Designing a nanobody against a DUF2188 domain-containing protein

How can a binder cover exposed greasy side chains when charges of both signs lie among them? That is the problem posed by this site on a DUF2188 domain-containing protein from Streptomycetaceae, where strands and an adjoining loop mix leucine, valine and tryptophan with arginine and aspartate. All structures and changes in binding described here come from computation, with nothing measured in the lab.

Target sequence: MTQFETVAPTEAHPTRDEYVVERDLGDGRWVVDSISPAPIPEQAATDAASFIGAWPDHDAAYRIVRRTITSTVIAVHPNPKENQA

Starting nanobody: QVQLQESGGGLVQAGDSLRLSCTTSGSTSNIYENGWFRQAPGEEREFGASIRSDGSIFYADSVKGRFTISRDNAKNTVYLQMNSLKAEDTAVYYCAAAVLIRGPEEYLQDYWGQGTQVTVSS

This is the structural model for those sequences.
């Protein structure tokens, strides 16, 4: 039986920023809008926001949200036999 | 997944009325907003009217007073009643839905119908 082993946290990937466009549903909930279904670089987010939704901003707003993504290794599964053959 | 199908387009005379229908199928319980857009040849798609899940209704200035959007939830159908039609209303009319997709992070996803032609002759 094999299992994951907890390890001291280490950076898995470089920290990066991503951007999304969000739409207020009119009740204070902000959700990612279909204009930006995946996070994108800052310049692309600014360009995407110029298309402010197919749906007019009736009495709700759009916003650009920067997300900082960190990636940490917290466990590993040993590679039991890769070099034995 | 939501599928949208428009119907009711056609050729009419200026001043006539026409009612478009948009039937939705699939996961219709999470629709946040239904709407009608239109696109004349060589022009960008233009917002016409929308109705939100809470019943709020919005119109573009160009159609306000002449068009009425409504929804029949029992039939999963959204209507656009178009009165006092003008030649400049000639376009392909698209219905659309903004659907709230649930998950670890919620997001809005737009779905579009294939369009129905409305032609208004003078």
């Amino acid at each position: 039986m094999t299992q994951f082993e907890t390890v001291a946290p280490t950076e898995a990937h470089p920290t990066r920023d991503e951007y999304v466009v969000e739409r207020d549903l009119g009740d204070g909930r902000w959700v990612v809008d279909s204009i930006s279904p995946a996070p994108i670089p800052e310049q692309a987010a600014t360009d995407a926001a110029s298309f402010i939704g197919a749906w007019p901003d009736h009495d709700a707003a759009y916003r650009i949200v920067r997300r900082t993504i960190t990636s940490t290794v917290i466990a590993v599964h040993p590679n039991p036999k890769e070099n034995q053959a | 997944q939501v599928q949208l199908q428009e119907s009711g387009g056609g050729l009419v005379q200026a001043g006539d009325s026409l009612r478009l229908s948009c039937t939705t199928s699939g996961s219709t319980s999470n629709i946040y907003e239904n709407g009608w857009f239109r696109q004349a040849p060589g022009e960008e798609r233009e917002f016409g009217a929308s109705i939100r899940s809470d019943g709020s209704i919005f119109y573009a200035d160009s159609v306000k007073g002449r068009f009425t959007i409504s929804r029949d939830n029992a039939k999963n159908t959204v209507y656009l009643q178009m009165n006092s039609l003008k030649a400049e209303d000639t376009a392909v009319y698209y219905c659309a839905a903004a659907v709230l997709i649930r998950g670890p992070e919620e997001y809005l996803q737009d779905y579009w119908g294939q369009g129905t032609q409305v032609t208004v002759s003078s």

Numbering runs sequentially along each chain, without an antibody scheme. Residues belong to the binder unless marked as the target's. Each variant is built on and compared with the best design so far, the incumbent.

Q: Ser50 in CDR2 touches target Trp55 and hydrogen-bonds to target His58. In CDR3, Leu100 rests on target Leu25 and Val31, while Glu106 grazes target Arg29, Val31 and Val32. What happens with tyrosine in place of Ser50, phenylalanine in place of Leu100 and glutamine in place of Glu106?

A: Predicted binding is reduced, and the model finds no reliable placement for the nanobody. The added rings may crowd the interface.

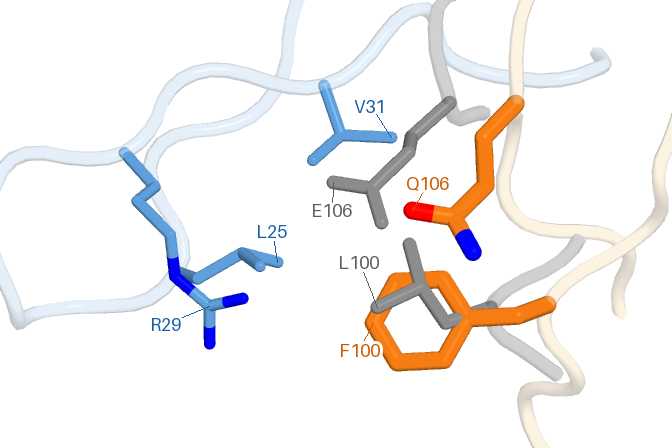
Phenylalanine 100 and glutamine 106 near target Leu25, Arg29 and Val31, with old side chains gray, new ones orange and target residues blue. Dashes in these pictures mark polar contacts in a single prediction; the description keeps to bonds found in a majority of the models.

Q: Leu108 in CDR3 contacts target Arg23, Leu25 and Val31 and makes backbone hydrogen bonds with target Val32 and Ser34. What about tryptophan in place of Leu108, with phenylalanine in place of the lightly engaged Glu106?

A: This variant is predicted to bind more weakly. Its position is uncertain, but large rings could disturb the backbone pairing.

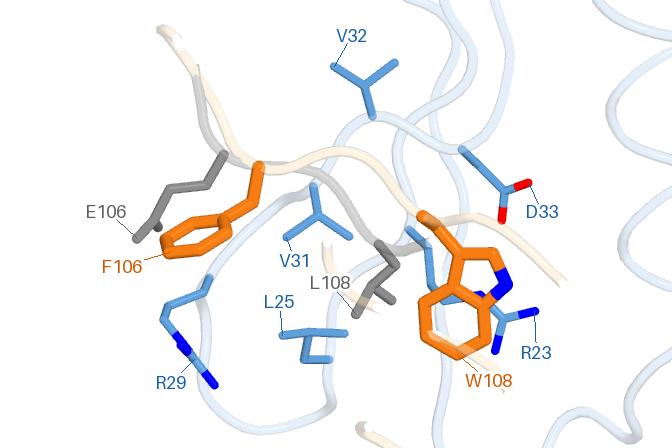
Tryptophan 108 and phenylalanine 106 with target Arg23, Leu25, Arg29 and Val31.

Q: Glu33 in CDR1 forms a salt bridge with target Arg23, touches target Trp55 and hydrogen-bonds to target His58. How does tyrosine in place of Glu33 fare alongside histidine in place of Leu108?

A: Predicted binding is greatly reduced, with no dependable arrangement to inspect. Histidine may be too polar for leucine's seat, or tyrosine too bulky at 33.

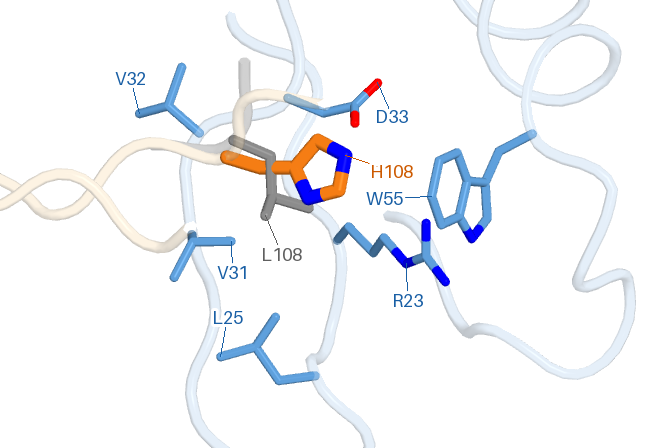
Histidine 108 with target Arg23, Leu25 and Val31.

Q: Tyr32 in CDR1 lies against target Leu25 and hydrogen-bonds to its backbone, while Tyr107 in CDR3 covers target Val32. What follows from tryptophan in place of Tyr32 and aspartate in place of Tyr107?

A: The nanobody is predicted to bind more weakly, and its docking is unclear. Aspartate is plausibly a poor cover for valine.

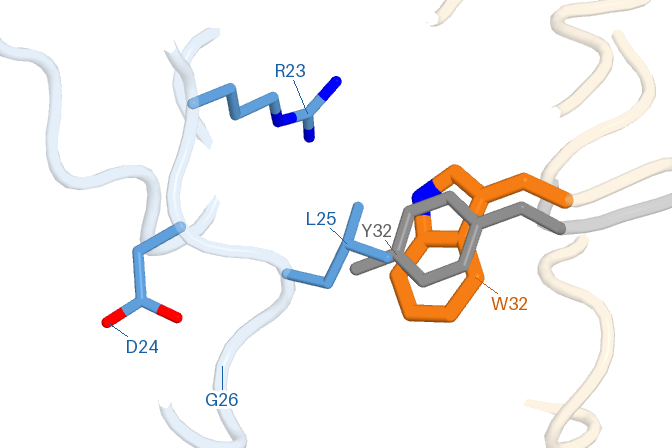
Tryptophan 32 near target Arg23 and Leu25.

Q: Leu100 and Glu106 both reach target Val31. What does methionine in place of each do?

A: Predicted binding is reduced. No trustworthy structure emerges to explain why, although flexible methionine may fit less snugly than branched leucine.

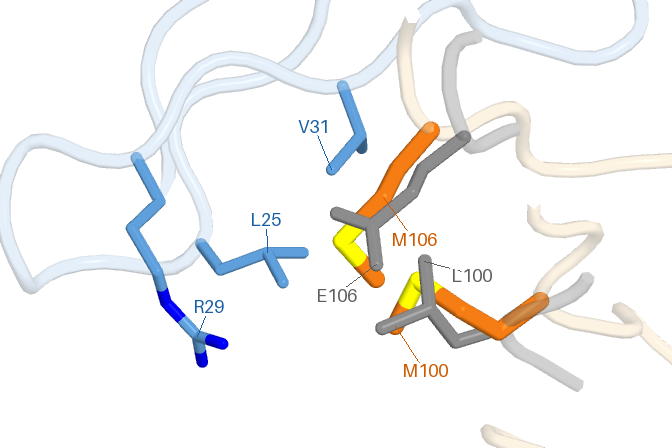
Methionines 100 and 106 with target Leu25, Arg29 and Val31.

Q: Tyr107 and Leu108 lie along the target strand carrying Val31 and Val32. What about alanine in place of Tyr107 and tyrosine in place of Leu108?

A: The pair is predicted to bind more weakly than the incumbent, still the starting design. The geometry is unresolved, but shifting the ring along may uncover one spot and crowd another.

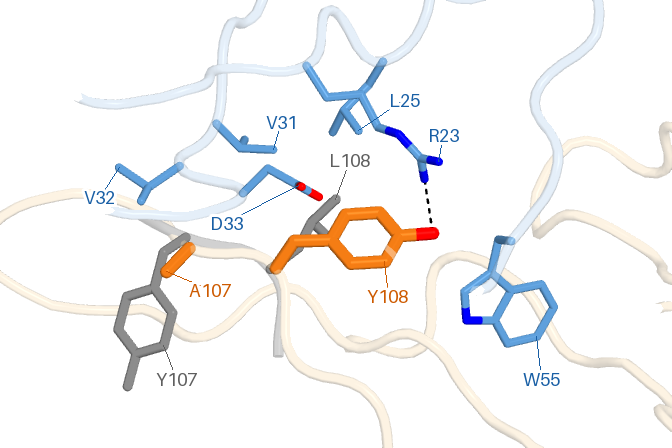
Alanine 107 and tyrosine 108 with target Arg23, Leu25, Val31 and Val32.

Q: Glu33 pairs with target Arg23, and Ala98 in CDR3 touches target Trp55. What comes of glutamine in place of Glu33 and lysine in place of Ala98?

A: Predicted binding is improved, and both mutations enter the incumbent. Gln33 hydrogen-bonds to target Arg23, Lys98 forms a salt bridge with target Asp33, and both touch target Trp55. The new bridge may outweigh losing the old one and bringing lysine near that arginine, though neither mutation is tested alone.

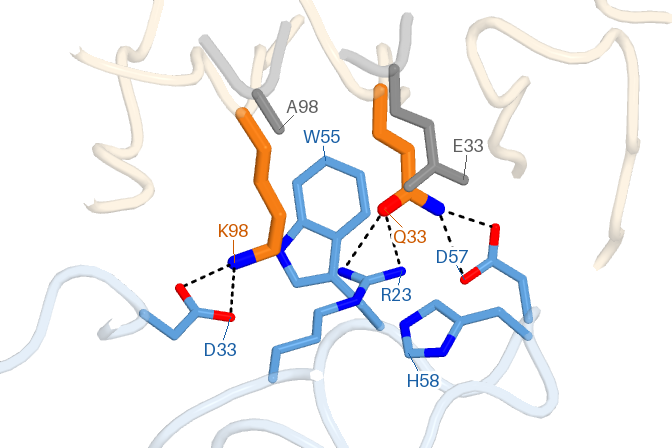
Glutamine 33 and lysine 98 with target Arg23, Asp33 and Trp55.

Q: Gly35 in CDR1 brushes target Trp55. Arg102 in CDR3 sits near the like-charged target Arg29, with which Glu106 now forms a salt bridge. What about threonine in place of Gly35, glycine in place of Arg102 and tryptophan in place of Glu106?

A: This variant is predicted to bind much more weakly. Thr35 meets target Trp55, Gly102 has no lasting contact, and Trp106 lies on target Val31. Losing the bridge and loosening the loop may cost more than relieving repulsion gains.

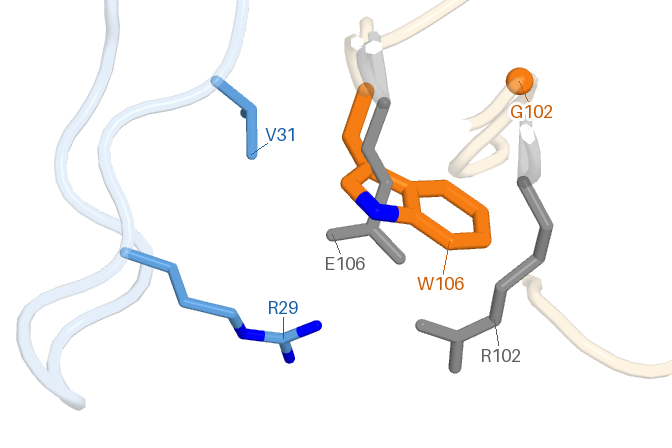
Tryptophan 106 and glycine 102 with target Arg29 and Val31.

Q: Tyr32 contacts target Arg23 and Leu25, Ser50 touches target Trp55, and Arg52 in CDR2 lies near target Arg23. What happens with arginine in place of Tyr32, alanine in place of Ser50 and tyrosine in place of Arg52?

A: Predicted binding is reduced, although Ala50 and Tyr52 both reach target Pro56. Arg32 keeps its hold on target Leu25 but no longer rests against target Arg23, which may be part of the cost.

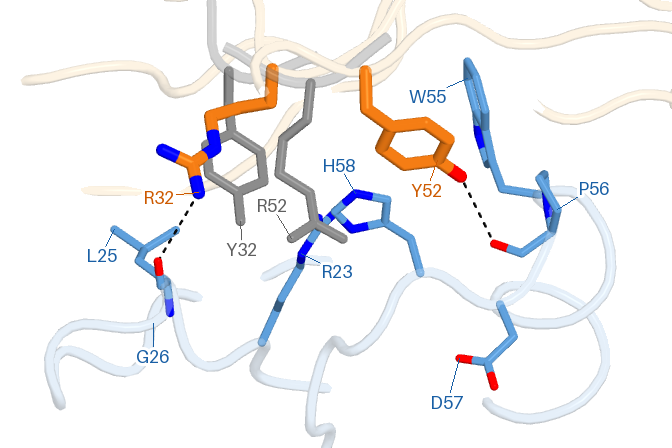
Arginine 32 and tyrosine 52 with target Arg23, Leu25, Pro56 and His58.

Q: Phe58 in CDR2 touches target Pro56 and Asp57, and Leu108 now also reaches target Asp33. How do tyrosine in place of Phe58 and asparagine in place of Leu108 fare?

A: Predicted binding is sharply reduced, and the nanobody has no convincing position. Polar asparagine probably suits leucine's greasy neighbours poorly.

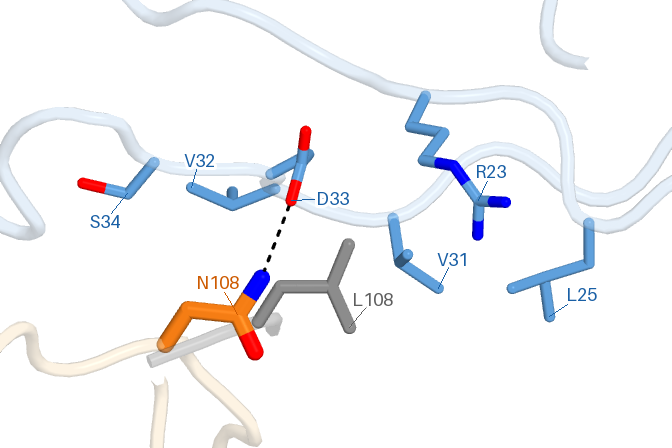
Asparagine 108 with target Arg23, Leu25, Val31 and Asp33.

Q: Ser56 in CDR2 has no regular target contact, and Asp110 in CDR3 only skims target Ser34 and Trp55. What about arginine in place of Ser56 and threonine in place of Asp110?

A: The variant is predicted to bind more tightly and becomes the incumbent. Arg56 forms a salt bridge with target Asp59, while Thr110 stays marginal. The bridge is a plausible cause, but removing an acid near target Asp33 could also help.

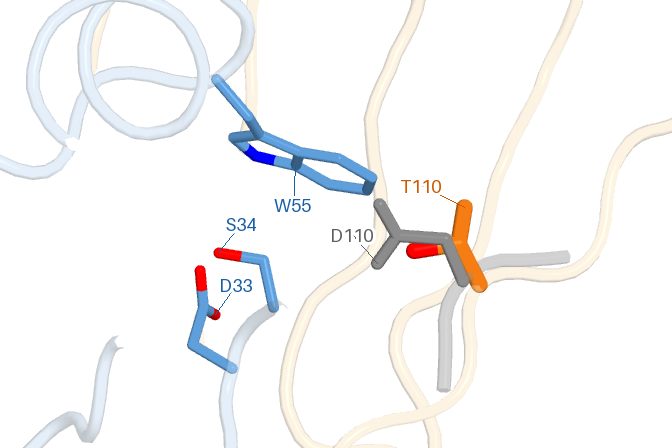
Threonine 110 near target Asp33, Ser34 and Trp55.

Q: Tyr32 spans target Arg23 and Leu25, and Ala96 in CDR3 touches target Trp55. What follows from leucine in place of each?

A: Predicted binding is greatly reduced. Leu32 hardly reaches target Leu25. Leu96 still meets target Trp55, but Phe47 and Ser50 lose it, suggesting that extra bulk displaces the ring.

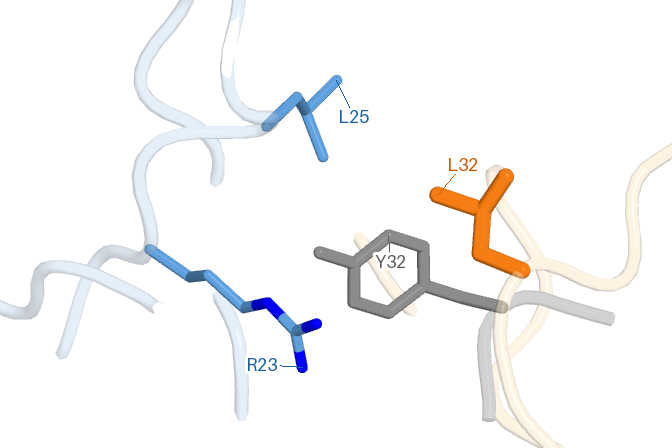
Leucine 32 with target Arg23 and Leu25.

Q: Gln33 hydrogen-bonds to target Arg23 and Asp57, while Lys98 pairs with target Asp33 close to target Arg23. What does glutamate in place of each do?

A: The nanobody is predicted to bind far more weakly. Glu98 gains a salt bridge with target Arg23 but sits near target Asp33, and Glu33 lies near target Asp57. Repulsion from these aspartates probably dominates.

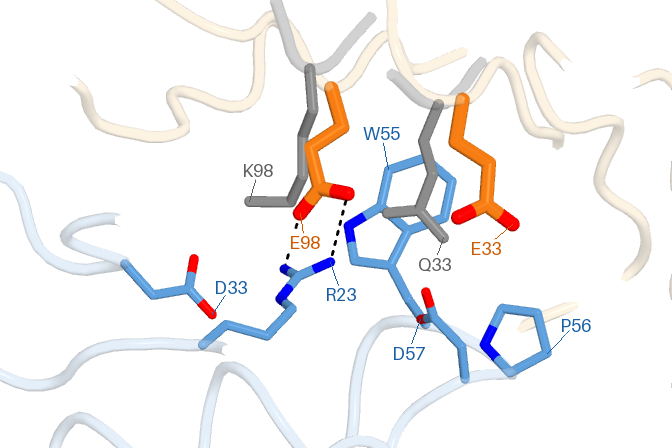
Glutamates 33 and 98 with target Arg23, Asp33, Trp55 and Asp57.

Q: Tyr32 leans on target Arg23 and Leu25, and Glu106 pairs with target Arg29 while touching target Val31. What about tryptophan in place of Tyr32 and methionine in place of Glu106?

A: Predicted binding is reduced. Trp32 retains only target Leu25. Met106 keeps the backbone bond to target Val32 and touches target Arg29, but cannot offer it an opposite charge, a likely loss.

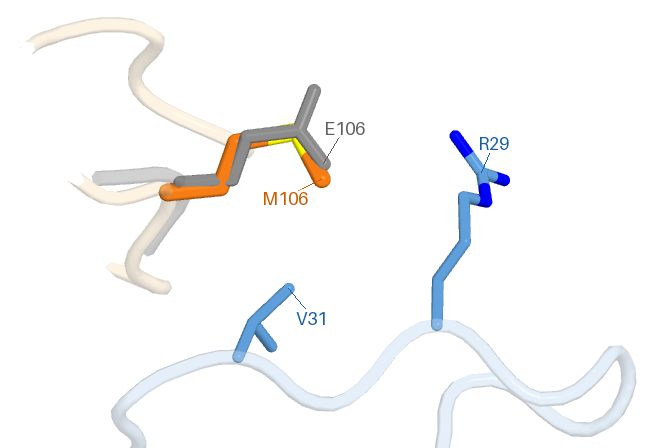
Methionine 106 with target Arg29 and Val31.

Q: Asn34 in CDR1 grazes target Trp55, Phe58 lies along target Asp57, His58 and Asp59, and Tyr59 in CDR2 has no consistent contact. What comes of isoleucine in place of Asn34, asparagine in place of Phe58 and arginine in place of Tyr59?

A: Predicted binding is improved, and all three are carried forward. Asn58 hydrogen-bonds to the backbone of target His58, and Ser50 gains a hydrogen bond to target Trp55. An amide may suit this polar loop better than a ring. Ile34 and Arg59 add no clear contacts, but could act indirectly.

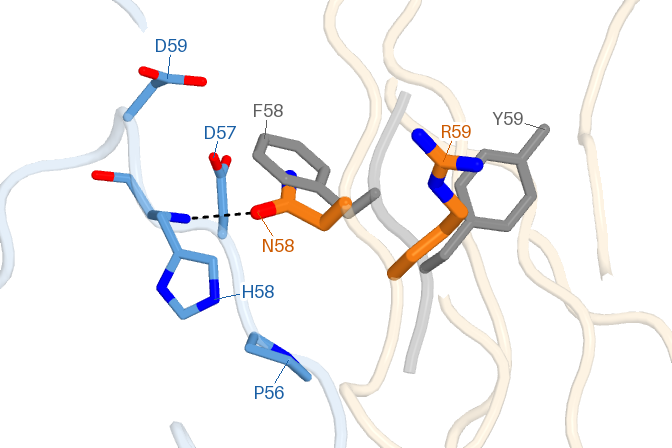
Asparagine 58 and arginine 59 with target Asp57, His58 and Asp59.

Q: Ala96 touches target Trp55, and Tyr107 covers target Val32. How do leucine in place of Ala96 and glycine in place of Tyr107 fare?

A: This variant is predicted to bind much more weakly. Leu96 keeps its contact, but Gly107 scarcely meets the strand and Leu100 loses target Val31. Removing the ring may loosen CDR3, and crowding at 96 remains possible.

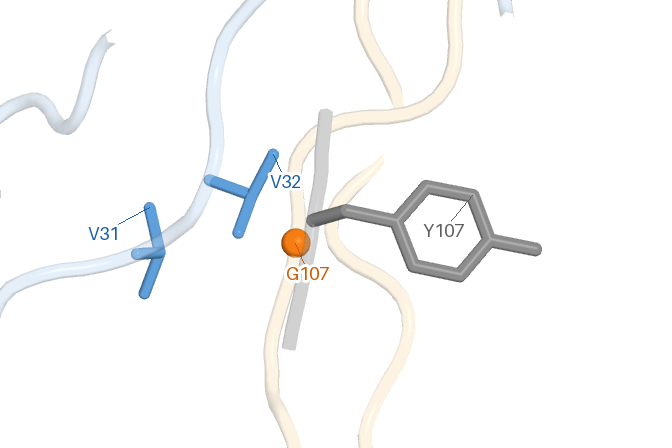
Glycine 107 with target Val31 and Val32.

Q: Asn58 bonds to the backbone of target His58, and Leu108 contacts target Arg23 and Val31. What about leucine in place of Asn58 and phenylalanine in place of Leu108?

A: Predicted binding is greatly reduced, even though Phe108 also reaches target Leu25 and Asp33. Leu58 lacks the backbone bond, and the hydrogen bonds from Gln33 and Ser50 disappear too. The added greasy contact apparently fails to compensate.

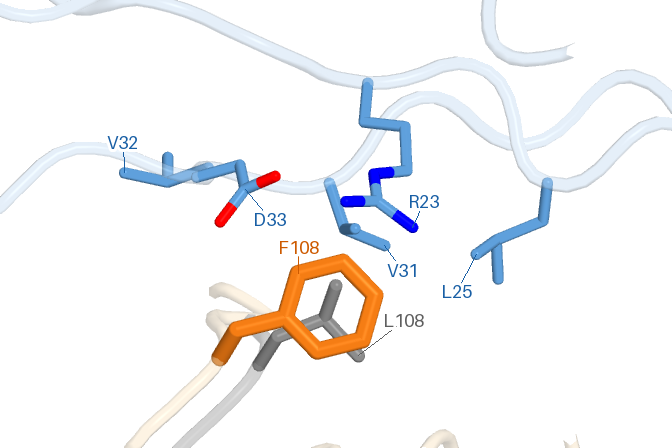
Phenylalanine 108 with target Arg23, Leu25, Val31 and Asp33.

Q: Tyr32 and Leu108 both touch target Arg23, and Lys98 bridges to target Asp33. What happens with lysine in place of Tyr32, methionine in place of Lys98 and phenylalanine in place of Leu108?

A: The design is predicted to bind far more weakly, with no settled placement. Methionine cannot form the salt bridge, though any of the three mutations could contribute.

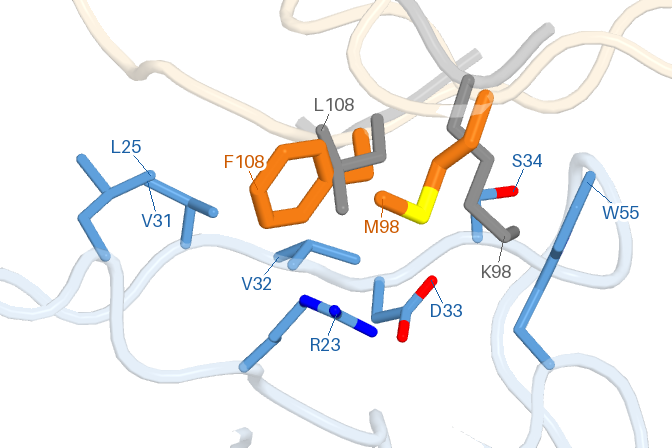
Methionine 98 and phenylalanine 108 with target Arg23, Val31, Asp33 and Trp55.

Q: Gln33 hydrogen-bonds to target Arg23, and Lys98 pairs with target Asp33. What about glutamate in place of Gln33 and alanine in place of Lys98, the starting residues?

A: Predicted binding is sharply reduced. Glu33 regains its salt bridge with target Arg23, but the bridge to target Asp33 goes, as do the hydrogen bonds from Ser50 and Asn58. The glutamine and lysine pair therefore seems to remain valuable in this later background.

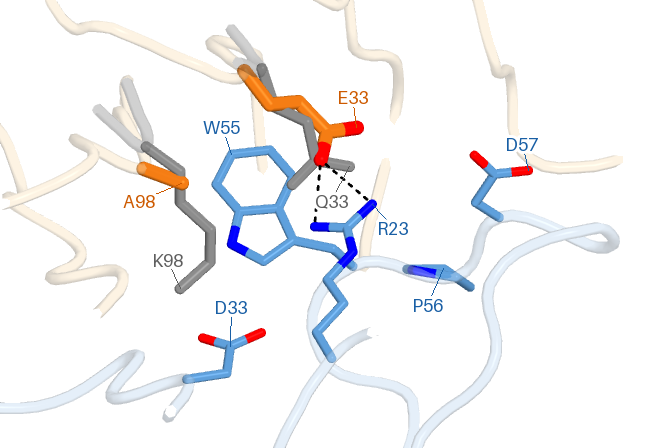
Glutamate 33 and alanine 98 with target Arg23, Asp33 and Trp55.

The best design overall carries the mutations to Gln33, Ile34, Arg56, Asn58, Arg59, Lys98 and Thr110. It is predicted to bind much more tightly than the start, with moderate confidence in the modelled interface.

Final sequence: QVQLQESGGGLVQAGDSLRLSCTTSGSTSNIYQIGWFRQAPGEEREFGASIRSDGRINRADSVKGRFTISRDNAKNTVYLQMNSLKAEDTAVYYCAAKVLIRGPEEYLQTYWGQGTQVTVSS

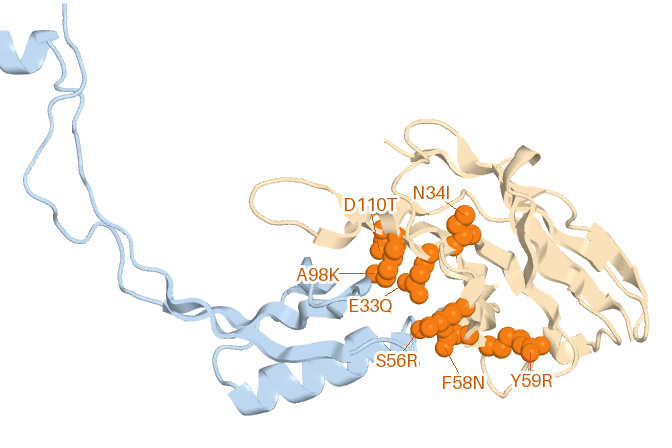
The final complex, with the target pale blue, the binder pale orange and side chains that differ from the start as orange spheres.

What does this target want? Mutations always come in groups, so preferences at single positions are inferences. The predictions favor surrounding target Trp55 with framework Phe37 and Phe47, small Ser50 and Ala96, neutral Gln33 and positive Lys98, which also reaches target Asp33. Along the target's strands they favor leucines at 100 and 108, tyrosines at 32 and 107, and backbone pairing with target Val32. Glutamates at 105 and 106 answer target Arg67 and Arg29. Facing the target's acidic loop, they favor arginines at 52 and 56 and a hydrogen-bonding asparagine at 58.

The predictions discourage acids at 33 and 98 together, leucine at 96, rings or polar groups at 108, and giving up Tyr32, Glu106 or Tyr107. Here they favor matching shape and charge over adding hydrophobic bulk.